# Fitting a helical minibinder to a TF-B3 domain

The surface this binder covers combines a loop rich in hydrophobic side chains, a neighbouring patch of β-strands and an acidic spot on a helix. It belongs to a TF-B3 domain-containing protein from Eutrema salsugineum, and the binder is a helical chain of 94 residues. Nothing here has been tested at the bench: every structure and every effect on binding is a model's prediction.

Target sequence: MAQDQEHNQDEELNLELGLALYDPWVIKKTLYDSDVSQQGRLNLPRQDFEDFIIPEMAGDLVQNLGNGVKVKALVVDEEEHIVTFKRKSNGSYILCAGWSAIVKANNFQTNDLIGFCWVNSSDRFYLQRIN

Starting binder: SVMAVYGLAKSLIPAYARIVKAGGGASKEDLEEFQRSLEIVKKVLKSEEGRELVQEALNMLSKKEAEVFMGILEENGVPIPEDVLLAYLKKMAQ

Modelled complex:
């Protein structure tokens, strides 16, 4: 009885440690003061987005990133929002229109670690505070 | 969590693709990564809670991704529980 309970706890711990290696958050961003300011912009890491997000987006969305595209963003277990996702002329990426509403609704703050991924089955960002 | 199982499924697909592309010449590192991922999928599938998470993760995958994922399990002899198979078939019927 006790050995079975200890064995099951060890198996659950091993599964949890194994799964921790496979989180979906291909992008992890620590929010700076500028990311949670009233300016309402989130600066995004260029290389990570080029590597992990852009290849999974529909081609017509990618073609229009220079002008900005409206996309859905779901905060896991919370609300879906509409944000504008834009590639600036210098090649960097931002979320702009709609980002401040996400910050306010979720009380995101400086130093929060936010995970991002793109889920192509529903054509939207998923994001979650992961710290 | 659903997100962790979704992440596992998303990582398994390219891990297997690298092994297939290598045609028997896969690095030890690539083989170990794939085998580790596959063993975790097997463990997740052993419980009802894990099977429910796999079903939810399947719905988050594209149809193409779900087909490849289920194919990897079949090609590698992973028994597919009936409830997971039904969720897959329902997804593919959409």
């Amino acid at each position: 009885m006790a050995q079975d309970q200890e064995h099951n706890q060890d198996e659950e711990l091993n599964l949890e440690l194994g799964l921790a290696l496979y989180d979906p958050w291909v992008i992890k961003k620590t929010l700076y003061d500028s990311d949670v300011s009233q300016q309402g912009r989130l600066n995004l890491p260029r290389q990570d987005f080029e590597d992990f997000i852009i290849p999974e987006m529909a081609g017509d969305l990618v073609q229009n990133l220079g002008n900005g595209v409206k996309v859905k963003a779901l905060v896991v277990d919370e609300e879906e929002h509409i944000v504008t996702f834009k590639r600036k002329s210098n090649g960097s990426y931002i979320l702009c229109a709609g980002w401040s509403a996400i910050v306010k609704a979720n009380n995101f703050q400086t130093n929060d670690l936010i995970g991002f991924c793109w889920v192509n089955s529903s054509d939207r960002f998923y994001l979650q505070r992961i710290n | 969590s659903v997100m962790a199982v979704y992440g596992l499924a998303k990582s398994l697909i390219p891990a297997y693709a690298r092994i297939v592309k290598a045609g028997g010449g896969a690095s030890k590192e690539d083989l170990e990564e794939f085998q580790r991922s596959l063993e975790i999928v097997k463990k997740v599938l052993k419980s009802e809670e894990g099977r429910e998470l796999v079903q939810e993760a399947l719905n988050m995958l594209s149809k193409k991704e779900a087909e490849v994922f289920m194919g990897i399990l079949e090609e590698n002899g992973v028994p597919i529980p009936e409830d997971v198979l039904l969720a897959y078939l329902k997804k593919m019927a959409q």

At the outset, the binder's first and second helices meet the target loop that runs from Gly18 to Trp25, while its first and third helices reach the strand residues Val119 and Tyr126. All edits are to the binder. Each variant is compared with the baseline, meaning the best design so far.

## The strand patch and the flanks of the loop

Binder Met60, in the third helix, rests on the target's Val119 and Tyr126 and makes a backbone hydrogen bond to Ser121. Would the Met60Phe variant be expected to bind less well than the baseline?

Yes, much weaker binding is predicted, and the edit is dropped. The model cannot place this variant with confidence. Methionine is slender and flexible, so it may follow the strand surface in a way that a rigid ring cannot.

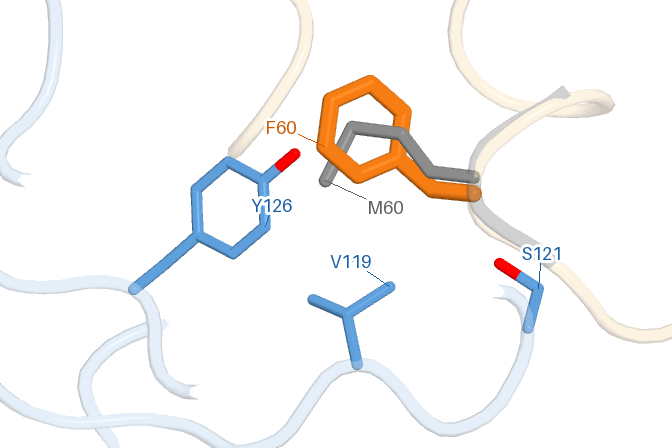
Met60Phe beside the target's Val119, Ser121 and Tyr126, with the old side chain gray, the new one orange and target residues blue. Each close-up shows one of several predicted models, with close polar atoms joined by dashes; the text follows the consensus of the predictions, so the two can differ.

The next variant combines Lys10Arg, Ser11Gly, Leu61Ile and Glu65Asp. Binder Lys10 forms a salt bridge with the target's Glu56, and Glu65 sits near that same acid. Ser11 lies against the target's Tyr22, and Leu61 grazes its Ser121. In your opinion, do these edits push predicted affinity up or down?

Down, by prediction, so the baseline stays. No reliable pose emerges. Glycine could loosen the first helix and remove a contact with Tyr22, but no edit can be singled out.

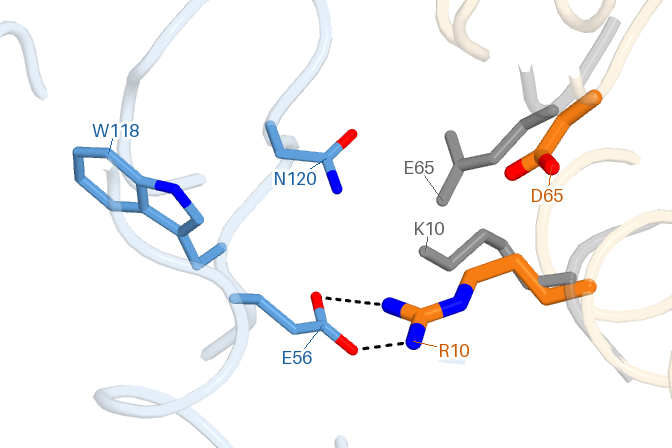
Lys10Arg and Glu65Asp, with the target's Glu56, Trp118 and Asn120.

Binder Leu8, in the first helix, presses on the target's Tyr22, and their backbones share a hydrogen bond. Asn59, in the third helix, only brushes the target's Ser121. Is modelled binding impaired by Leu8Phe with Asn59Asp?

Yes, it is predicted to be impaired, and neither edit is kept. The binder's position becomes uncertain. Phenylalanine might crowd the loop, or the added negative charge might suit this acidic target poorly.

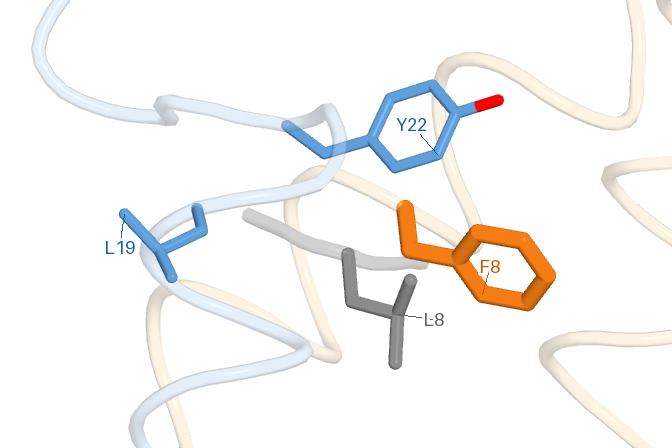
Leu8Phe beside the target's Leu19 and Tyr22.

Binder Glu33, in the second helix, makes only glancing contact with the target's Tyr22. Is this predicted to be a worse binder after Glu33Ser?

No, it is expected to bind about the same, and the baseline stands. Ser33 has no lasting contact. Elsewhere, binder Ala4 and Val5 meet the target's Leu19 and Val44 meets its Leu15, while Ser11 leaves Tyr22. The glutamate probably contributes little.

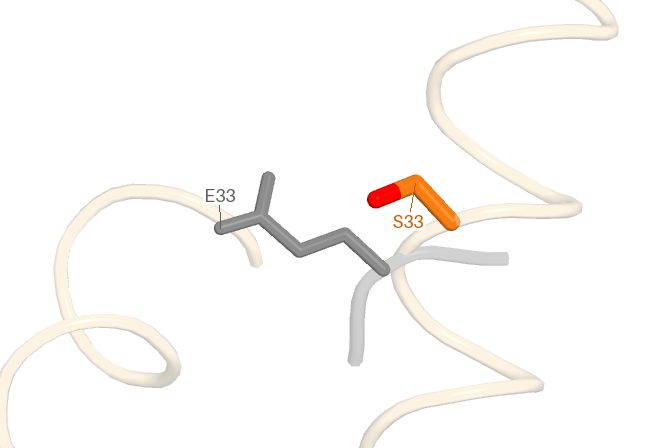
Glu33Ser, with no target residue near enough to be drawn.

## Around the target's Tyr22 and Pro24

Binder Ala4, in the first helix, skims the target's Leu19, Tyr22 and Pro24. Ser37, in the second, lies against Tyr22 and hydrogen-bonds to it. Would weaker binding be predicted for Ala4Trp with Ser37Ala?

No; better binding is predicted, and this variant becomes the baseline. Trp4 spreads across the target's Leu19, Ala20, Tyr22, Asp23 and Pro24. Ala37 still contacts Tyr22, with a backbone hydrogen bond, though binder Tyr6 loses Pro24. The broad indole ring plausibly covers surface that alanine leaves open, and alanine favors a helix at position 37. The credit belongs to the pair.

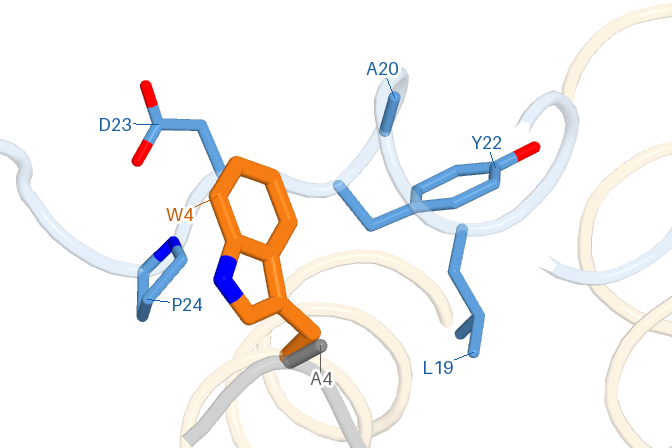
Ala4Trp with the target's Leu19, Ala20, Tyr22, Asp23 and Pro24.

One helical turn along from Trp4, binder Gly7 lightly touches the target's Tyr22 and Pro24. Which way would you say Gly7Ile moves the computed affinity?

Sharply down, according to the model, so glycine stays. No dependable complex is found. The helix passes close to the target loop here, and a bulky, β-branched side chain probably holds the two apart.

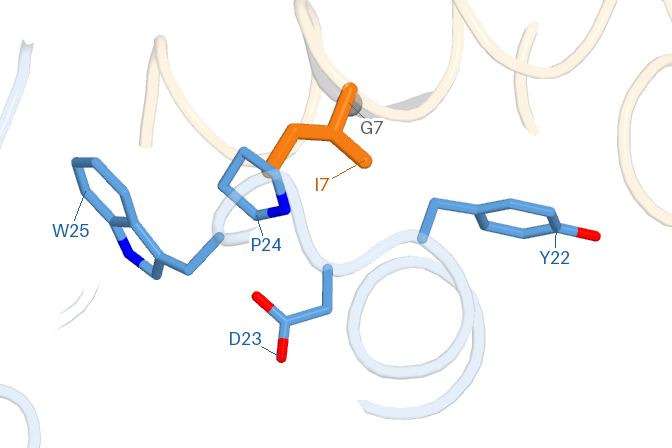
Gly7Ile, laid onto the earlier design's pose, with the target's Tyr22, Asp23, Pro24 and Trp25.

Now take Leu8Ile, Ser11Ala, Met60Ile and Glu65Asp together. In the baseline, Leu8 contacts the target's Leu19 and Tyr22, Ser11 contacts Tyr22, Met60 lies on Val119 and Tyr126, and Glu65 is near the target's Glu56. Is predicted binding impaired?

Yes, severely in the prediction, and the set is discarded. The pose is unresolved. Both new isoleucines branch next to the backbone, which may spoil the fit of their helices. Suspicion of position 60 agrees with the phenylalanine result, but the cause is not isolated.

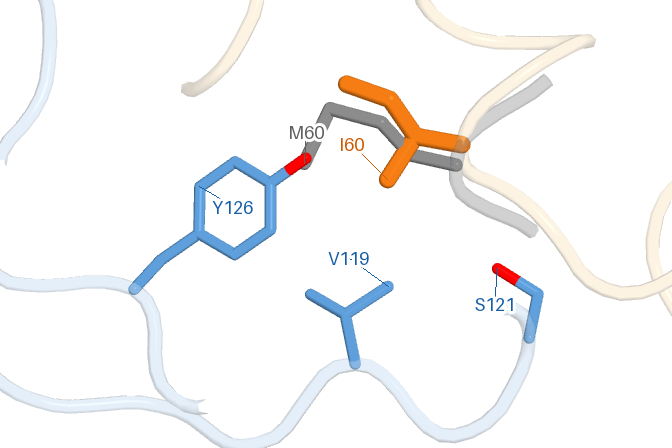
Met60Ile near the target's Val119, Ser121 and Tyr126.

Binder Met3 reaches from the target's Pro24 and Trp25 to its Val76 and Tyr126, while Trp4 lies along the loop from Leu19 to Pro24. Is the design expected to be a worse binder after Met3Leu and Trp4Ala?

Yes, it is computed to bind far worse, and the baseline is unchanged. The model settles on no trustworthy arrangement. Removing the indole gives up broad contact, yet the starting design docks with alanine there. Leucine's shorter, forked shape at position 3 may therefore contribute too.

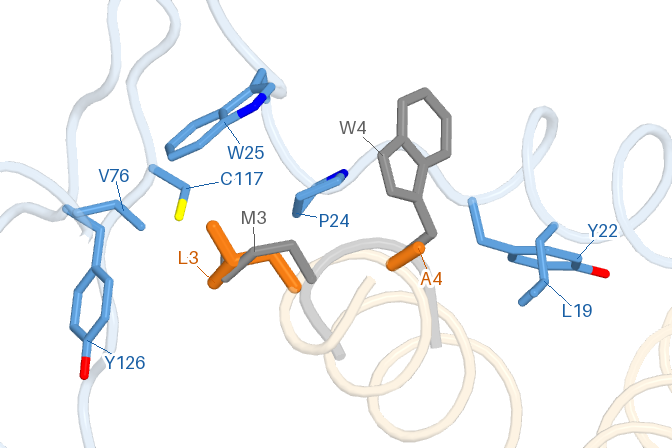
Met3Leu and Trp4Ala among the target's Leu19, Tyr22, Pro24, Trp25, Val76, Cys117 and Tyr126.

## The charged rim and its neighbours

Binder Lys10, in the first helix, pairs its positive charge with the target's Glu56. Would the Lys10Ser variant be predicted to bind less well than the baseline?

No, comparable binding is expected, and the edit is not adopted. Ser10 makes no steady contact, and the binder takes a different pose. The salt bridge appears dispensable, perhaps because water competes for exposed charges, although the changed pose clouds that reading.

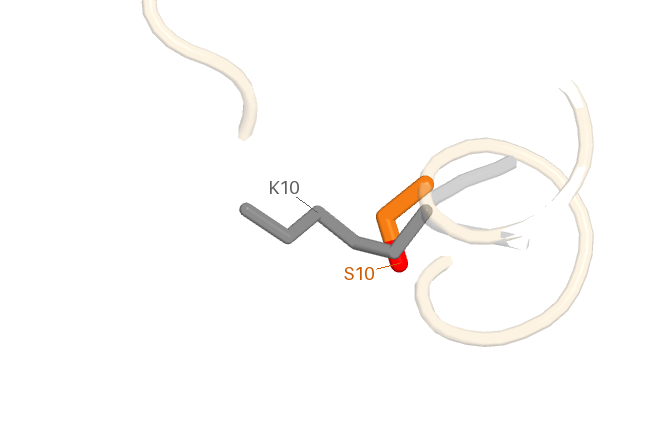
Lys10Ser, with the old binder laid onto the new pose and no target residue close enough to show.

Consider Lys43Glu, Val44Leu, Glu65Ala and Lys91Ser. In the second helix, Lys43 grazes the target's Leu15 and Val44 rests on it. Glu65 neighbours the target's Glu56, and Lys91, in the fifth helix, has no regular partner. Do you think these edits raise or lower the modelled affinity?

They are predicted to lower it, and none is retained. Glu43 and Leu44 both contact Leu15, but Glu43 also lands near the target's Glu11. Ala65 and Ser91 make no steady contacts, and binder Ala37 loses its backbone hydrogen bond to Tyr22. The new repulsion and the lost bond may outweigh any relief from removing the acid at position 65.

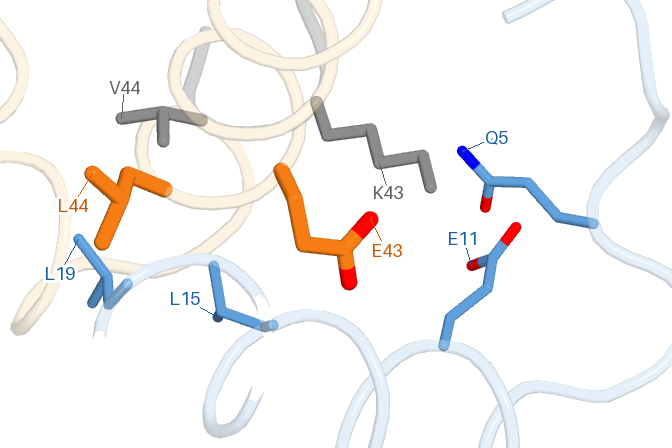
Lys43Glu and Val44Leu with the target's Gln5, Glu11, Leu15 and Leu19.

Another variant carries Met3Ile, Ala37Thr, Ser62Asn and Glu65Val. Met3 sits among the target's Pro24, Trp25, Val76 and Tyr126, and Ala37 sits against its Tyr22. Ser62, in a loop, brushes the target's Asn120 and Ser121, and Glu65 is near its Glu56. Is computed binding impaired?

Yes, the predicted loss is large, so the baseline holds. There is no convincing pose to inspect. β-branched side chains are less comfortable in helices and could fit badly at positions 3 and 37, but the effects cannot be separated.

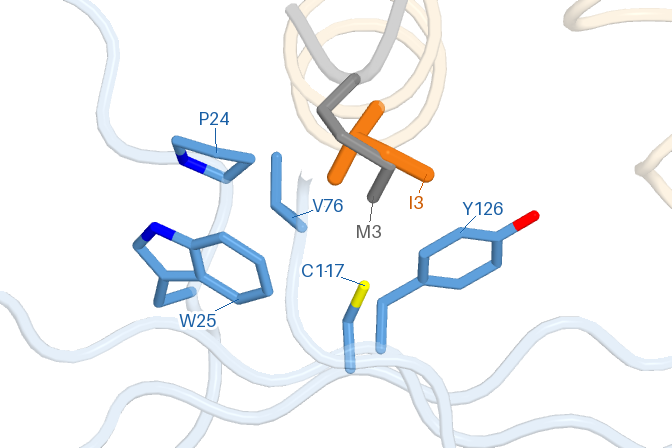
Met3Ile with the target's Pro24, Trp25, Val76, Cys117 and Tyr126.

## Along the target's Leu13 to Pro24

Binder Ile40, in the second helix, lies on the target's Gly18 and Leu19. Is this predicted to be a worse binder after Ile40Trp?

No, it is modelled to bind about the same, and isoleucine remains. Trp40 contacts the target's Leu15 and Tyr22 instead. The large ring seems to trade one hydrophobic patch for another with no net gain.

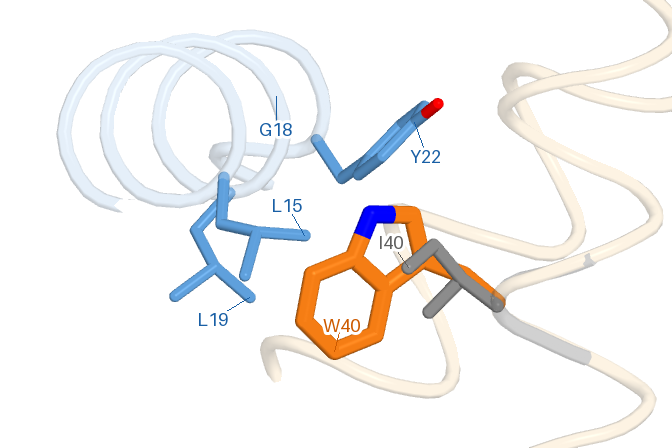
Ile40Trp, with the old binder laid onto the new pose, beside the target's Leu15, Gly18, Leu19 and Tyr22.

Ile40Val edits the same residue over the target's Gly18 and Leu19. Would this variant be expected to bind less well than the baseline?

No; better binding is predicted, and this is the new baseline. Val40 keeps both contacts and adds Tyr22, while binder Arg36 comes to rest on the target's Leu21. Since tryptophan is tolerated, the position is unlikely to be a rigid pocket. Trimming one carbon may simply let the helix settle more closely against the loop.

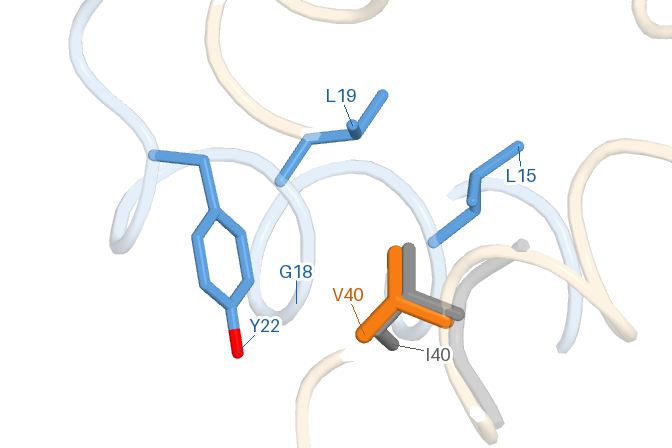
Ile40Val with the target's Leu15, Gly18, Leu19 and Tyr22.

Next come Gly7Ala, Gln35Glu, Glu49Lys and Glu56Lys, the last at the binder's own position 56. Gly7 skims the target's Tyr22 and Pro24. Gln35, in the second helix, and the two glutamates, in the third, have no steady target contacts. What is your view: does predicted affinity go up or down?

Up, in the prediction, and all four edits are carried forward. Ala7 nestles against Tyr22 and Pro24, and Lys49 reaches the target's Leu13, while Glu35 and Lys56 remain without partners. Binder Trp4 gains the target's Asn14, and Lys43 contacts Leu17 and hydrogen-bonds to the backbone of Glu16. Binder Glu65 is no longer close to the target's Glu56.

A methyl group plausibly fills a gap too small for isoleucine, and a more positive binder may suit this acidic target. Neither idea is tested alone.

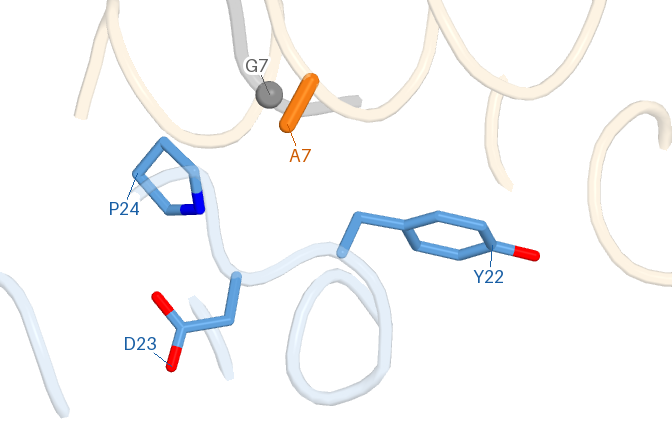
Gly7Ala beside the target's Tyr22, Asp23 and Pro24.

The variant with Leu8Ala, Lys10Leu, Val40Ile and Glu65Asn spans three helices. Leu8 and Val40 both contact the target's Leu19 and Tyr22, and Val40 also meets Gly18. Lys10 bridges to the target's Glu56, and Glu65 just reaches its Asn120. Is modelled binding impaired?

Yes, it is expected to be greatly impaired, and the edits are dropped. The model gives no firm placement. Alanine removes much of the hydrophobic surface at position 8, and isoleucine reverses an earlier predicted gain. Both are plausible contributors, while the serine variant argues against blaming the lost salt bridge alone.

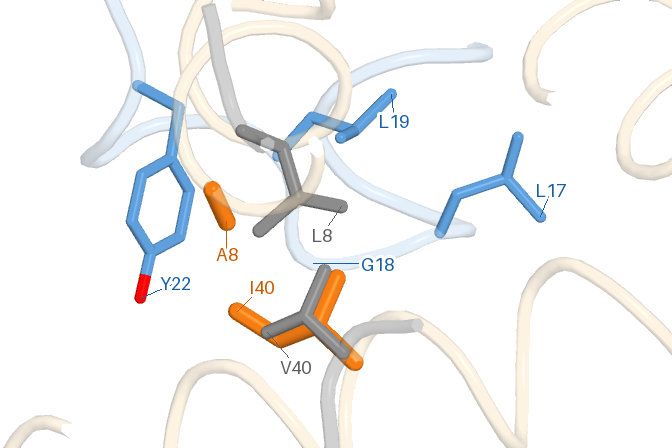
Val40Ile and Leu8Ala, laid onto the earlier design's pose, with the target's Leu17, Gly18, Leu19 and Tyr22.

Binder Pro14, in the first helix, has no lasting contact with the target. Is the design expected to be a worse binder after Pro14Asn?

No, predicted binding is about the same, so proline stays. Asn14 likewise finds no partner, though binder Val40 loses its contact with the target's Leu19. The position probably lies too far from the interface to matter much.

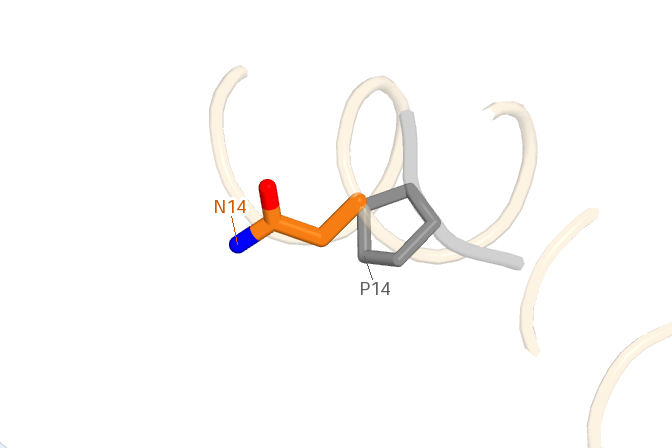
Pro14Asn, with no target residue within drawing range.

## The resulting design

The best design overall carries Ala4Trp, Gly7Ala, Gln35Glu, Ser37Ala, Ile40Val, Glu49Lys and Glu56Lys. It is predicted to bind far better than the starting design, and its interface is modelled with confidence.

Final binder: SVMWVYALAKSLIPAYARIVKAGGGASKEDLEEFERALEVVKKVLKSEKGRELVQKALNMLSKKEAEVFMGILEENGVPIPEDVLLAYLKKMAQ

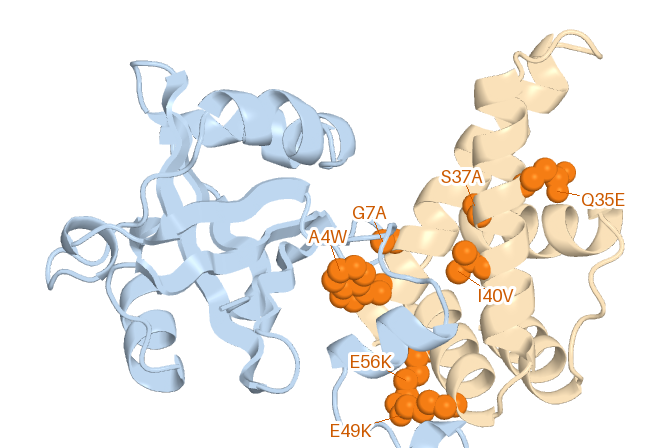
The whole final complex, with the target pale blue, the binder pale orange and the side chains that differ from the start as orange spheres.

## What this target wants from a binder

The predictions favor close hydrophobic cover of the target's Leu19, Tyr22 and Pro24. On the binder, that means a broad aromatic ring at position 4, leucine at 8, small residues such as alanine at 7 and 37, and a compact valine at 40. Of these, only the gain from valine is shown by an edit made alone.

Toward the target's Tyr126 and the surrounding strand patch, the predictions favor flexible, unbranched methionines at binder positions 3 and 60. Every variant replacing either is predicted to bind far worse, though most carry other edits too. At the rim, lysines at 43 and 49 suit the modelled interface, while the Lys10 salt bridge seems optional and positions 14 and 33 tolerate the edits tried.

The clearest things to avoid are a bulky branched side chain at position 7 and a rigid ring at 60. More tentatively, the predictions argue against reshaping Met3 or Leu8, and against placing an acid at position 43, near the target's Glu11.